Side-chain replacements in a nanobody against a CoA-binding protein

The surface this nanobody covers is a helix and the neighboring β-strands of a CoA-binding domain-containing protein from Flavihumibacter. Both parts present a mixture of charged and hydrophobic side chains. All structures and outcomes described here are computed predictions, and none comes from an experiment.

The target sequence is: MSMAAFKYIGLIATQQNEMPITLSTGSIENGYKLKKVLAQQDLSTGLAESWYPGVEVVGNLREILEDDKIELVVVAGKSENQLDIIRQATEAGKFVRVI

The starting nanobody is: QGQLVESGGGLVQPGGSLRLSCADAGSTFGVLLKAWYRQAPGKERELVARIDSDGSTSYADFVKGRFTISRDNAKSTLYLQMNSLKPEDTAMYYCARLSLVRGFYRMYWGQGTRVTVSA

Predicted structure:
Amino acid sequence: MSMAAFKYIGLIATQQNEMPITLSTGSIENGYKLKKVLAQQDLSTGLAESWYPGVEVVGNLREILEDDKIELVVVAGKSENQLDIIRQATEAGKFVRVI
Amino acid sequence: QGQLVESGGGLVQPGGSLRLSCADAGSTFGVLLKAWYRQAPGKERELVARIDSDGSTSYADFVKGRFTISRDNAKSTLYLQMNSLKPEDTAMYYCARLSLVRGFYRMYWGQGTRVTVSA
């Protein structure tokens, strides 16, 4: 797949944002595409599906980390297990950004 | 980049001890943790021990008090003291550093040192 300089993004999201996270034109226009969203804590699957239409909402972190097309994991919002998420994603060879 | 270099592995009998060392020539800026991982043949790489930037340590359950992670910041060296070694500890052992560089977290790995525990 060669539509972009970065291939795909996995987003780990909570409800701490009152609106969908825009992986904005600055990042997305440079070839990122949101592929999967893991909804954590207070963010329901239904709400996540409405916030990110057309994006696969997954049930566990493994579904993001084992996807070889996802090169960047974005962790949105603060959580008690944030360091563990960062560690696991970087162990899997992903770049990780916290927003 | 070869910024992490492990040493100290070898062949040892059950019940023996080894001390692994990891020279880390990389910057200390932005380091969240340093850790030892291992990978036995046919198995996934697994965390053995970590030491966070504040000095806090954590160990995998299988360690059961047999291993001790430590560091010497002046020498930029990470250690793993392994005592009471068992055959199931046979693996390639890797030093790792989790760093935040230019807004991105990334894990950096050494080349590994082999530990064989065999009668």

Numbering runs sequentially along each chain and follows no antibody scheme. At the start, the binder's CDR3 loop lies against target Leu72 and the strand from Phe95 to Val98, and reaches Ile86 and Thr90 on the helix. Binder Tyr37, Leu47 and Arg50 meet the helix's charged residues, Asp84, Arg87 and Glu91. Each candidate is made from, and compared with, the best design so far, called the reference.

Modeling suggests that, upon p.Lys34Pro, the binder loses affinity for the target. Lys34, in CDR1, has no steady target contact, yet the candidate cannot be placed reliably. Proline restricts the backbone and lacks an amide hydrogen, so it may disturb the nanobody's own fold.

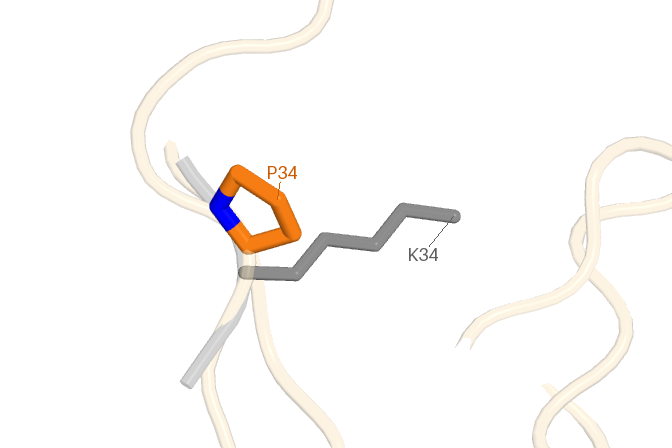
The site of p.Lys34Pro, with the old side chain gray and the new one orange; target residues, blue in close-ups, are too distant to appear. Each close-up shows one of several predicted models, with close polar atoms joined by dashes; a bond that most other predictions lack is treated as absent in the text.

With p.Tyr105Asn applied, predicted binding is greatly reduced. Tyr105, in CDR3, packs against target Ile86, Val96 and Val98, and its backbone hydrogen-bonds to that of Val96. With asparagine, no convincing complex emerges. A small polar side chain probably cannot cover this hydrophobic patch between helix and strand.

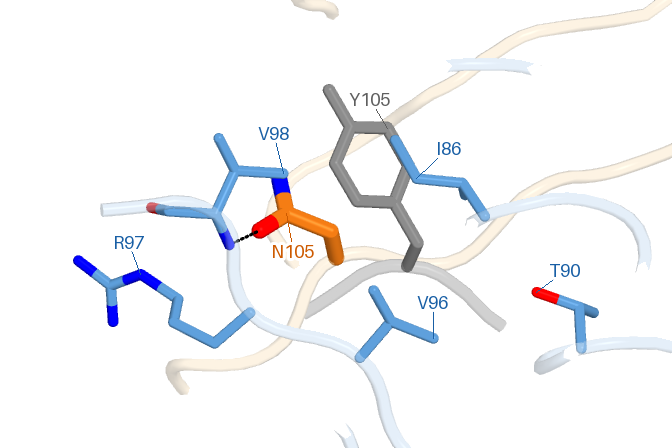
Replacement p.Tyr105Asn beside target Ile86, Val96 and Val98.

Replacement p.Gly103Tyr weakens predicted affinity. Gly103, in CDR3, only grazes target Val96 and Arg97, and the tyrosine candidate has no well-defined bound position. The loop may need glycine's backbone freedom, or may lack room for a ring.

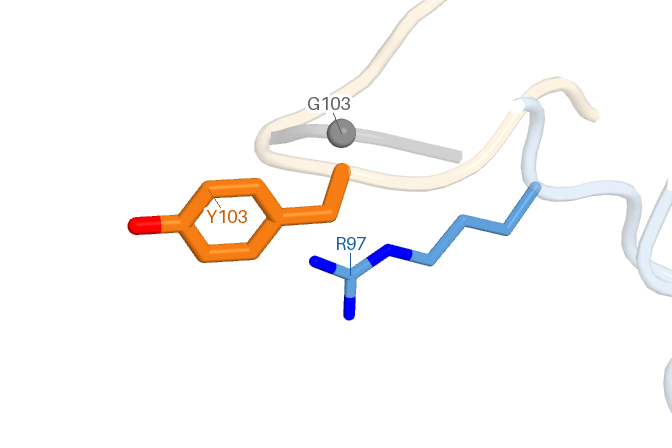
Replacement p.Gly103Tyr beside target Arg97.

The binder bearing p.Met107Trp is expected to stick far less well than the reference. Met107, in CDR3, rests on Thr90 of the target helix, whereas tryptophan leaves the docking uncertain. Its large, rigid ring plausibly cannot fit where a flexible chain does.

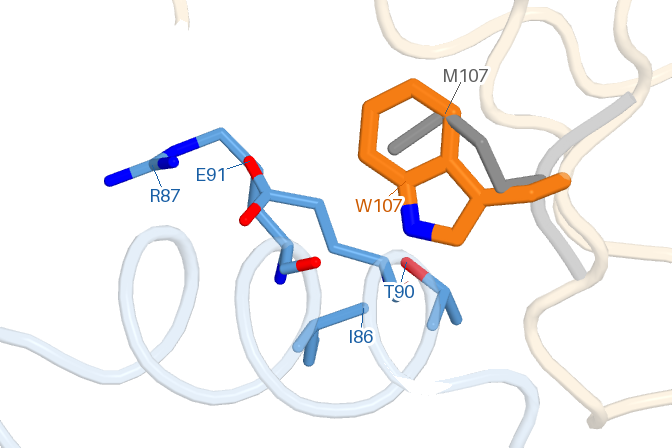
Replacement p.Met107Trp, laid onto the reference pose, near target Ile86, Arg87, Thr90 and Glu91.

Modeling suggests that, upon p.Met107Glu, the binder loses much of its affinity. Glutamate is close to methionine in length, but gives no dependable pose. It would bring a charge to the contact with target Thr90, near the acidic Glu91, so chemistry appears to matter here as well as size.

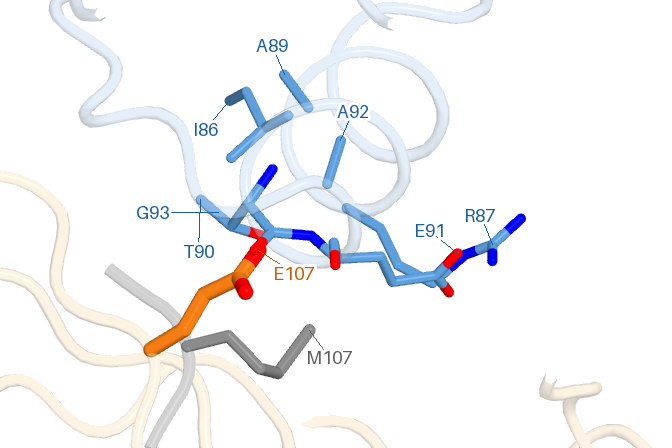
Replacement p.Met107Glu, laid onto the reference pose, near target Arg87, Thr90 and Glu91.

With p.Phe104Asp applied, computed binding is sharply reduced. Phe104, in CDR3, lies against target Leu72, Phe95 and Arg97, and the aspartate candidate finds no clear placement. Although aspartate could in principle pair with the arginine, the site seems to prefer a broad nonpolar ring.

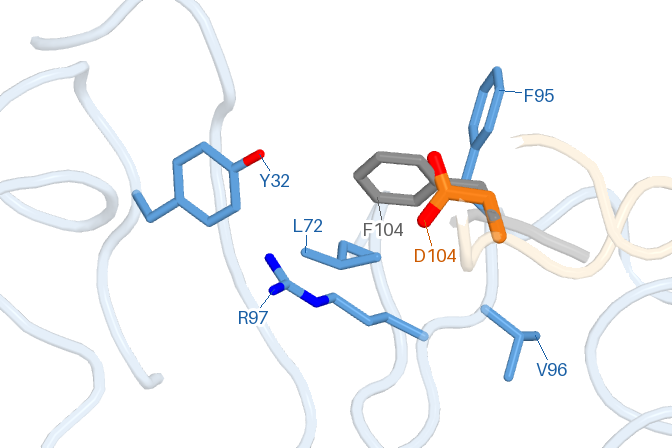
Replacement p.Phe104Asp, laid onto the reference pose, near target Leu72, Phe95 and Arg97.

Replacement p.Met107Asp greatly weakens predicted affinity. Methionine's contact with target Thr90 again gives way to an unresolved complex. Aspartate carries glutamate's charge on a shorter chain, which supports the inference that a carboxylate is poorly tolerated against this part of the helix.

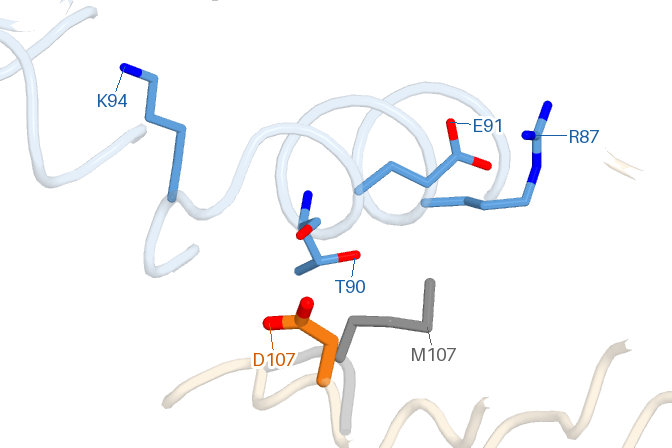
Replacement p.Met107Asp, laid onto the reference pose, near target Arg87, Thr90, Glu91 and Lys94.

The binder bearing p.Phe29Val is predicted to stick less well than the reference, which is still the starting design. Phe29, in CDR1, makes no lasting target contact, but with valine the pose becomes uncertain. Phenylalanine here often supports the loop from within, so the cost may be indirect.

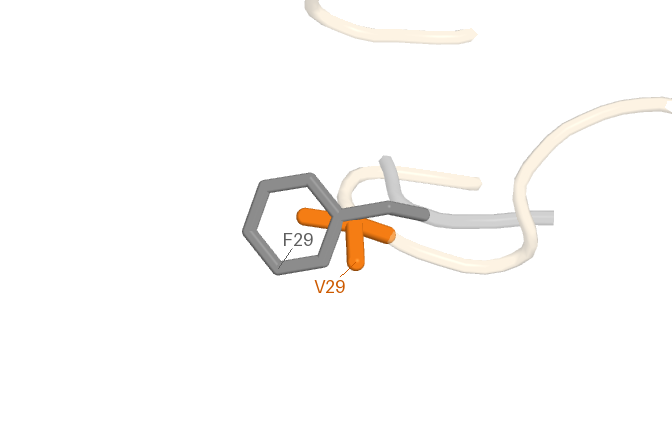
The site of p.Phe29Val, with no target residue near enough to draw.

Modeling suggests that, upon p.Asp54Ser, the binder gains affinity, and this candidate becomes the reference. Neither residue at this CDR2 position touches the target steadily, but the pose shifts. Binder Trp109 now meets target Arg87, while binder Tyr37 loses its hydrogen bond and packing with target Glu91, and binder Arg50 loses its salt bridge to target Asp84. These exchanges do not readily explain the gain.

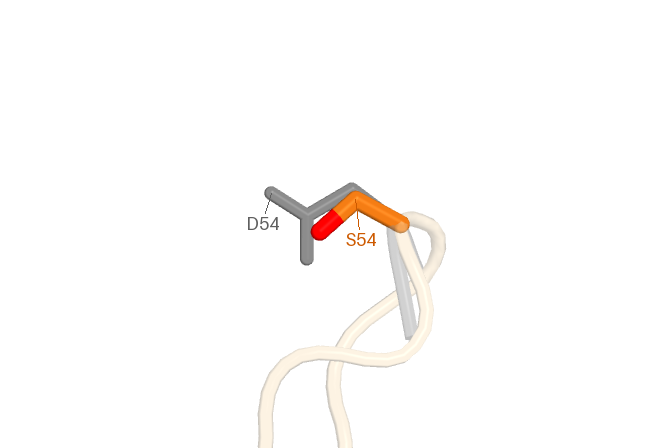
The site of p.Asp54Ser, with the old binder laid onto the new pose and no target residue in range.

With p.Leu98Ile applied, predicted binding is enhanced, and the replacement is carried forward. In the reference, Leu98 of CDR3 contacts target Ile86; isoleucine contacts Arg87 instead, and the pose shifts again. Binder Leu32 gains packing on target Leu83 and Ile86, and binder Tyr37 moves from target Arg87 back to Glu91. Binder Tyr105 and Met107 give up packing on target Val96 and Arg87, respectively. Isoleucine branches closer to the backbone than leucine, which may seat the helix more favorably against CDR1.

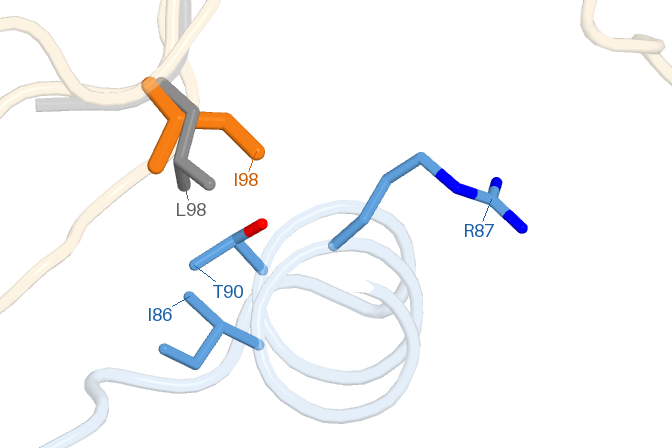
Replacement p.Leu98Ile, with the old binder laid onto the new pose, beside target Ile86, Arg87 and Thr90.

Replacement p.Gly30Asn improves predicted affinity and joins Ser54 and Ile98 in the reference. This CDR1 position has no steady target contact before or after, so the interface offers no explanation. Asparagine might help by making the loop less flexible.

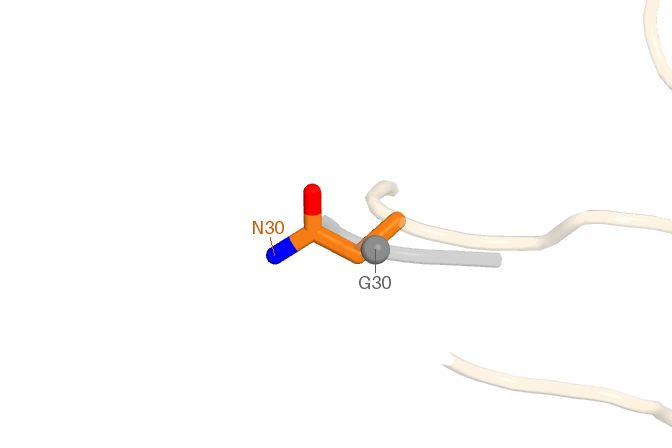
The site of p.Gly30Asn, with no target residue close enough to show.

The binder bearing p.Met107Leu is expected to stick less well than the reference and is set aside. Met107 now touches both Thr90 and Glu91 of the target, and leucine keeps the same partners, so the contacts alone do not explain the loss. Taken with the tryptophan and acidic candidates, this suggests a preference for a slender, unbranched, uncharged chain.

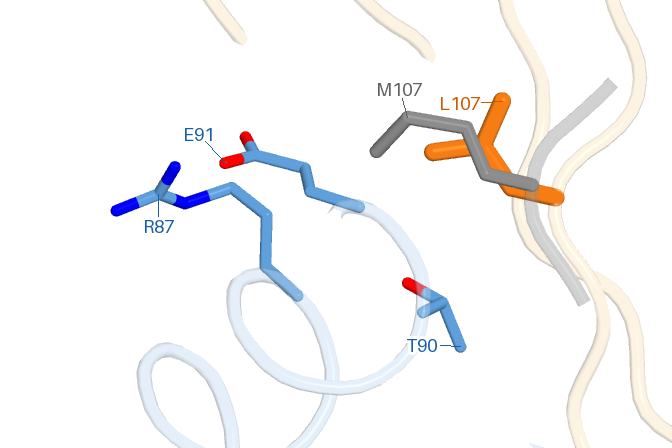
Replacement p.Met107Leu beside target Arg87, Thr90 and Glu91.

Modeling suggests that, upon p.Tyr105Val, the binder suffers a large loss of affinity. In the current reference, Tyr105 covers target Ile86 and Val98 and keeps its backbone hydrogen bond to Val96. Valine yields no trustworthy complex; although hydrophobic, it is probably too short to span the patch.

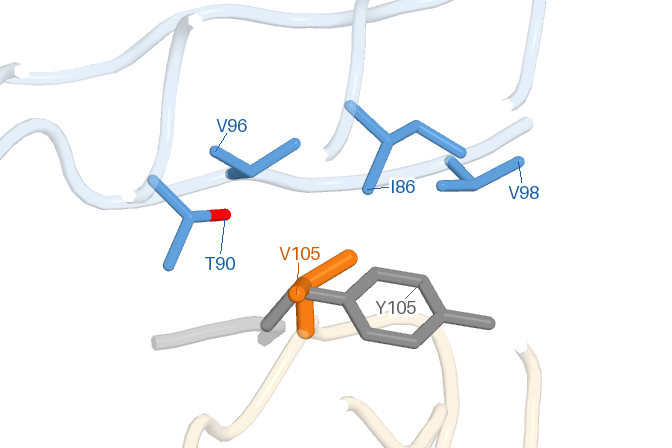
Replacement p.Tyr105Val beside target Ile86, Thr90, Val96 and Val98.

With p.Tyr105Trp applied, computed binding is greatly reduced. Tryptophan preserves the backbone bond and packs against target Ile86, Val96 and Val98. Elsewhere, however, binder Leu33 and Leu47 lose contact with target Arg87, and binder Tyr37 loses the hydrogen bond to target Glu91 that the reference has regained. The larger ring seems to fit locally at the expense of the grip on the helix.

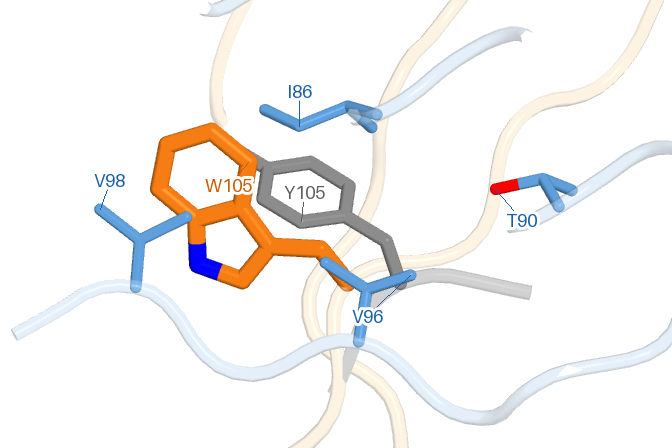
Replacement p.Tyr105Trp beside target Ile86, Thr90, Val96 and Val98.

Replacement p.Tyr105Met severely weakens predicted affinity. Where tyrosine lies against target Ile86 and Val98, methionine gives no settled arrangement. It has length and hydrophobicity, but presumably cannot stand in for a flat, rigid ring.

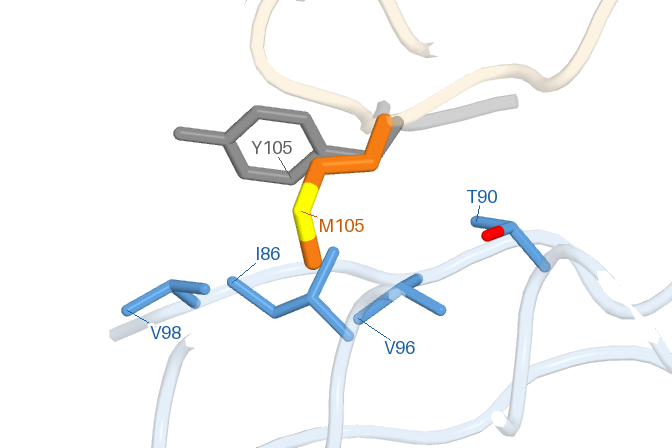
Replacement p.Tyr105Met, laid onto the reference pose, near target Ile86, Thr90, Val96 and Val98.

The binder bearing p.Tyr105Ile is predicted to stick far less well than the reference. Without tyrosine's ring on target Ile86 and Val98, this candidate also cannot be docked with confidence. Since polar, aliphatic and larger aromatic replacements all fare poorly, the site appears to select for tyrosine's particular size and shape.

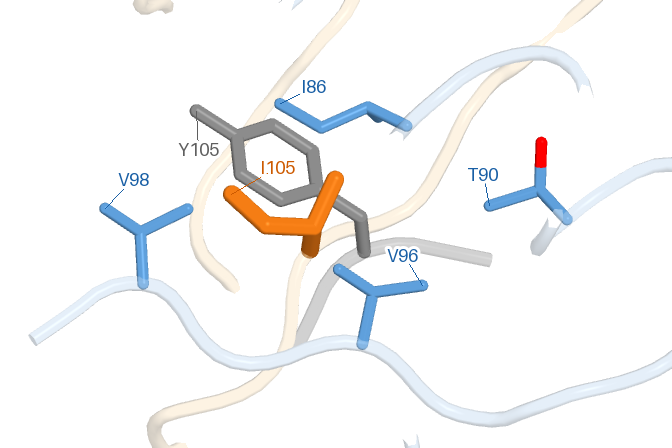
Replacement p.Tyr105Ile beside target Ile86, Thr90, Val96 and Val98.

The best design overall carries p.Gly30Asn/p.Asp54Ser/p.Leu98Ile. It is predicted to bind far better than the start, with an interface modeled at moderate confidence.

Its sequence is: QGQLVESGGGLVQPGGSLRLSCADAGSTFNVLLKAWYRQAPGKERELVARIDSSGSTSYADFVKGRFTISRDNAKSTLYLQMNSLKPEDTAMYYCARISLVRGFYRMYWGQGTRVTVSA

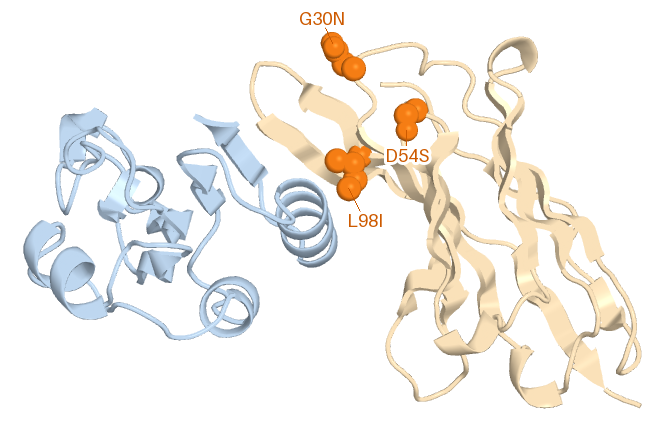
The whole final complex, with the target pale blue, the binder pale orange and the side chains of p.Gly30Asn/p.Asp54Ser/p.Leu98Ile as orange spheres.

Against this target, the predictions favor a CDR3 that lays aromatic rings on the strands. Binder Phe104 covers target Leu72, Phe95 and Arg97, with binder Arg106 also resting on Phe95. Binder Tyr105 bridges target Ile86 and Val98 while pairing with the backbone of Val96.

On the helix, they favor nonpolar packing: binder Ile98 against target Arg87 and Thr90, and a flexible Met107 against target Thr90 and Glu91. Binder Leu32, Leu33 and Leu47 together cover target Leu83, Ile86 and Arg87. Binder Tyr37 hydrogen-bonds to target Glu91, and binder Arg50 again forms its salt bridge to target Asp84, though close to the like-charged Arg87. These supporting residues are not themselves varied, so their preferences remain unknown.

Away from the main contacts, the predictions favor Asn30 and Ser54 in the binder, and keep Phe29, Lys34 and Gly103 over the single alternative tried at each. They advise against acidic residues at 104 or 107, bulk or branching at 107, and exchanging Tyr105 for a nonaromatic side chain or a larger ring.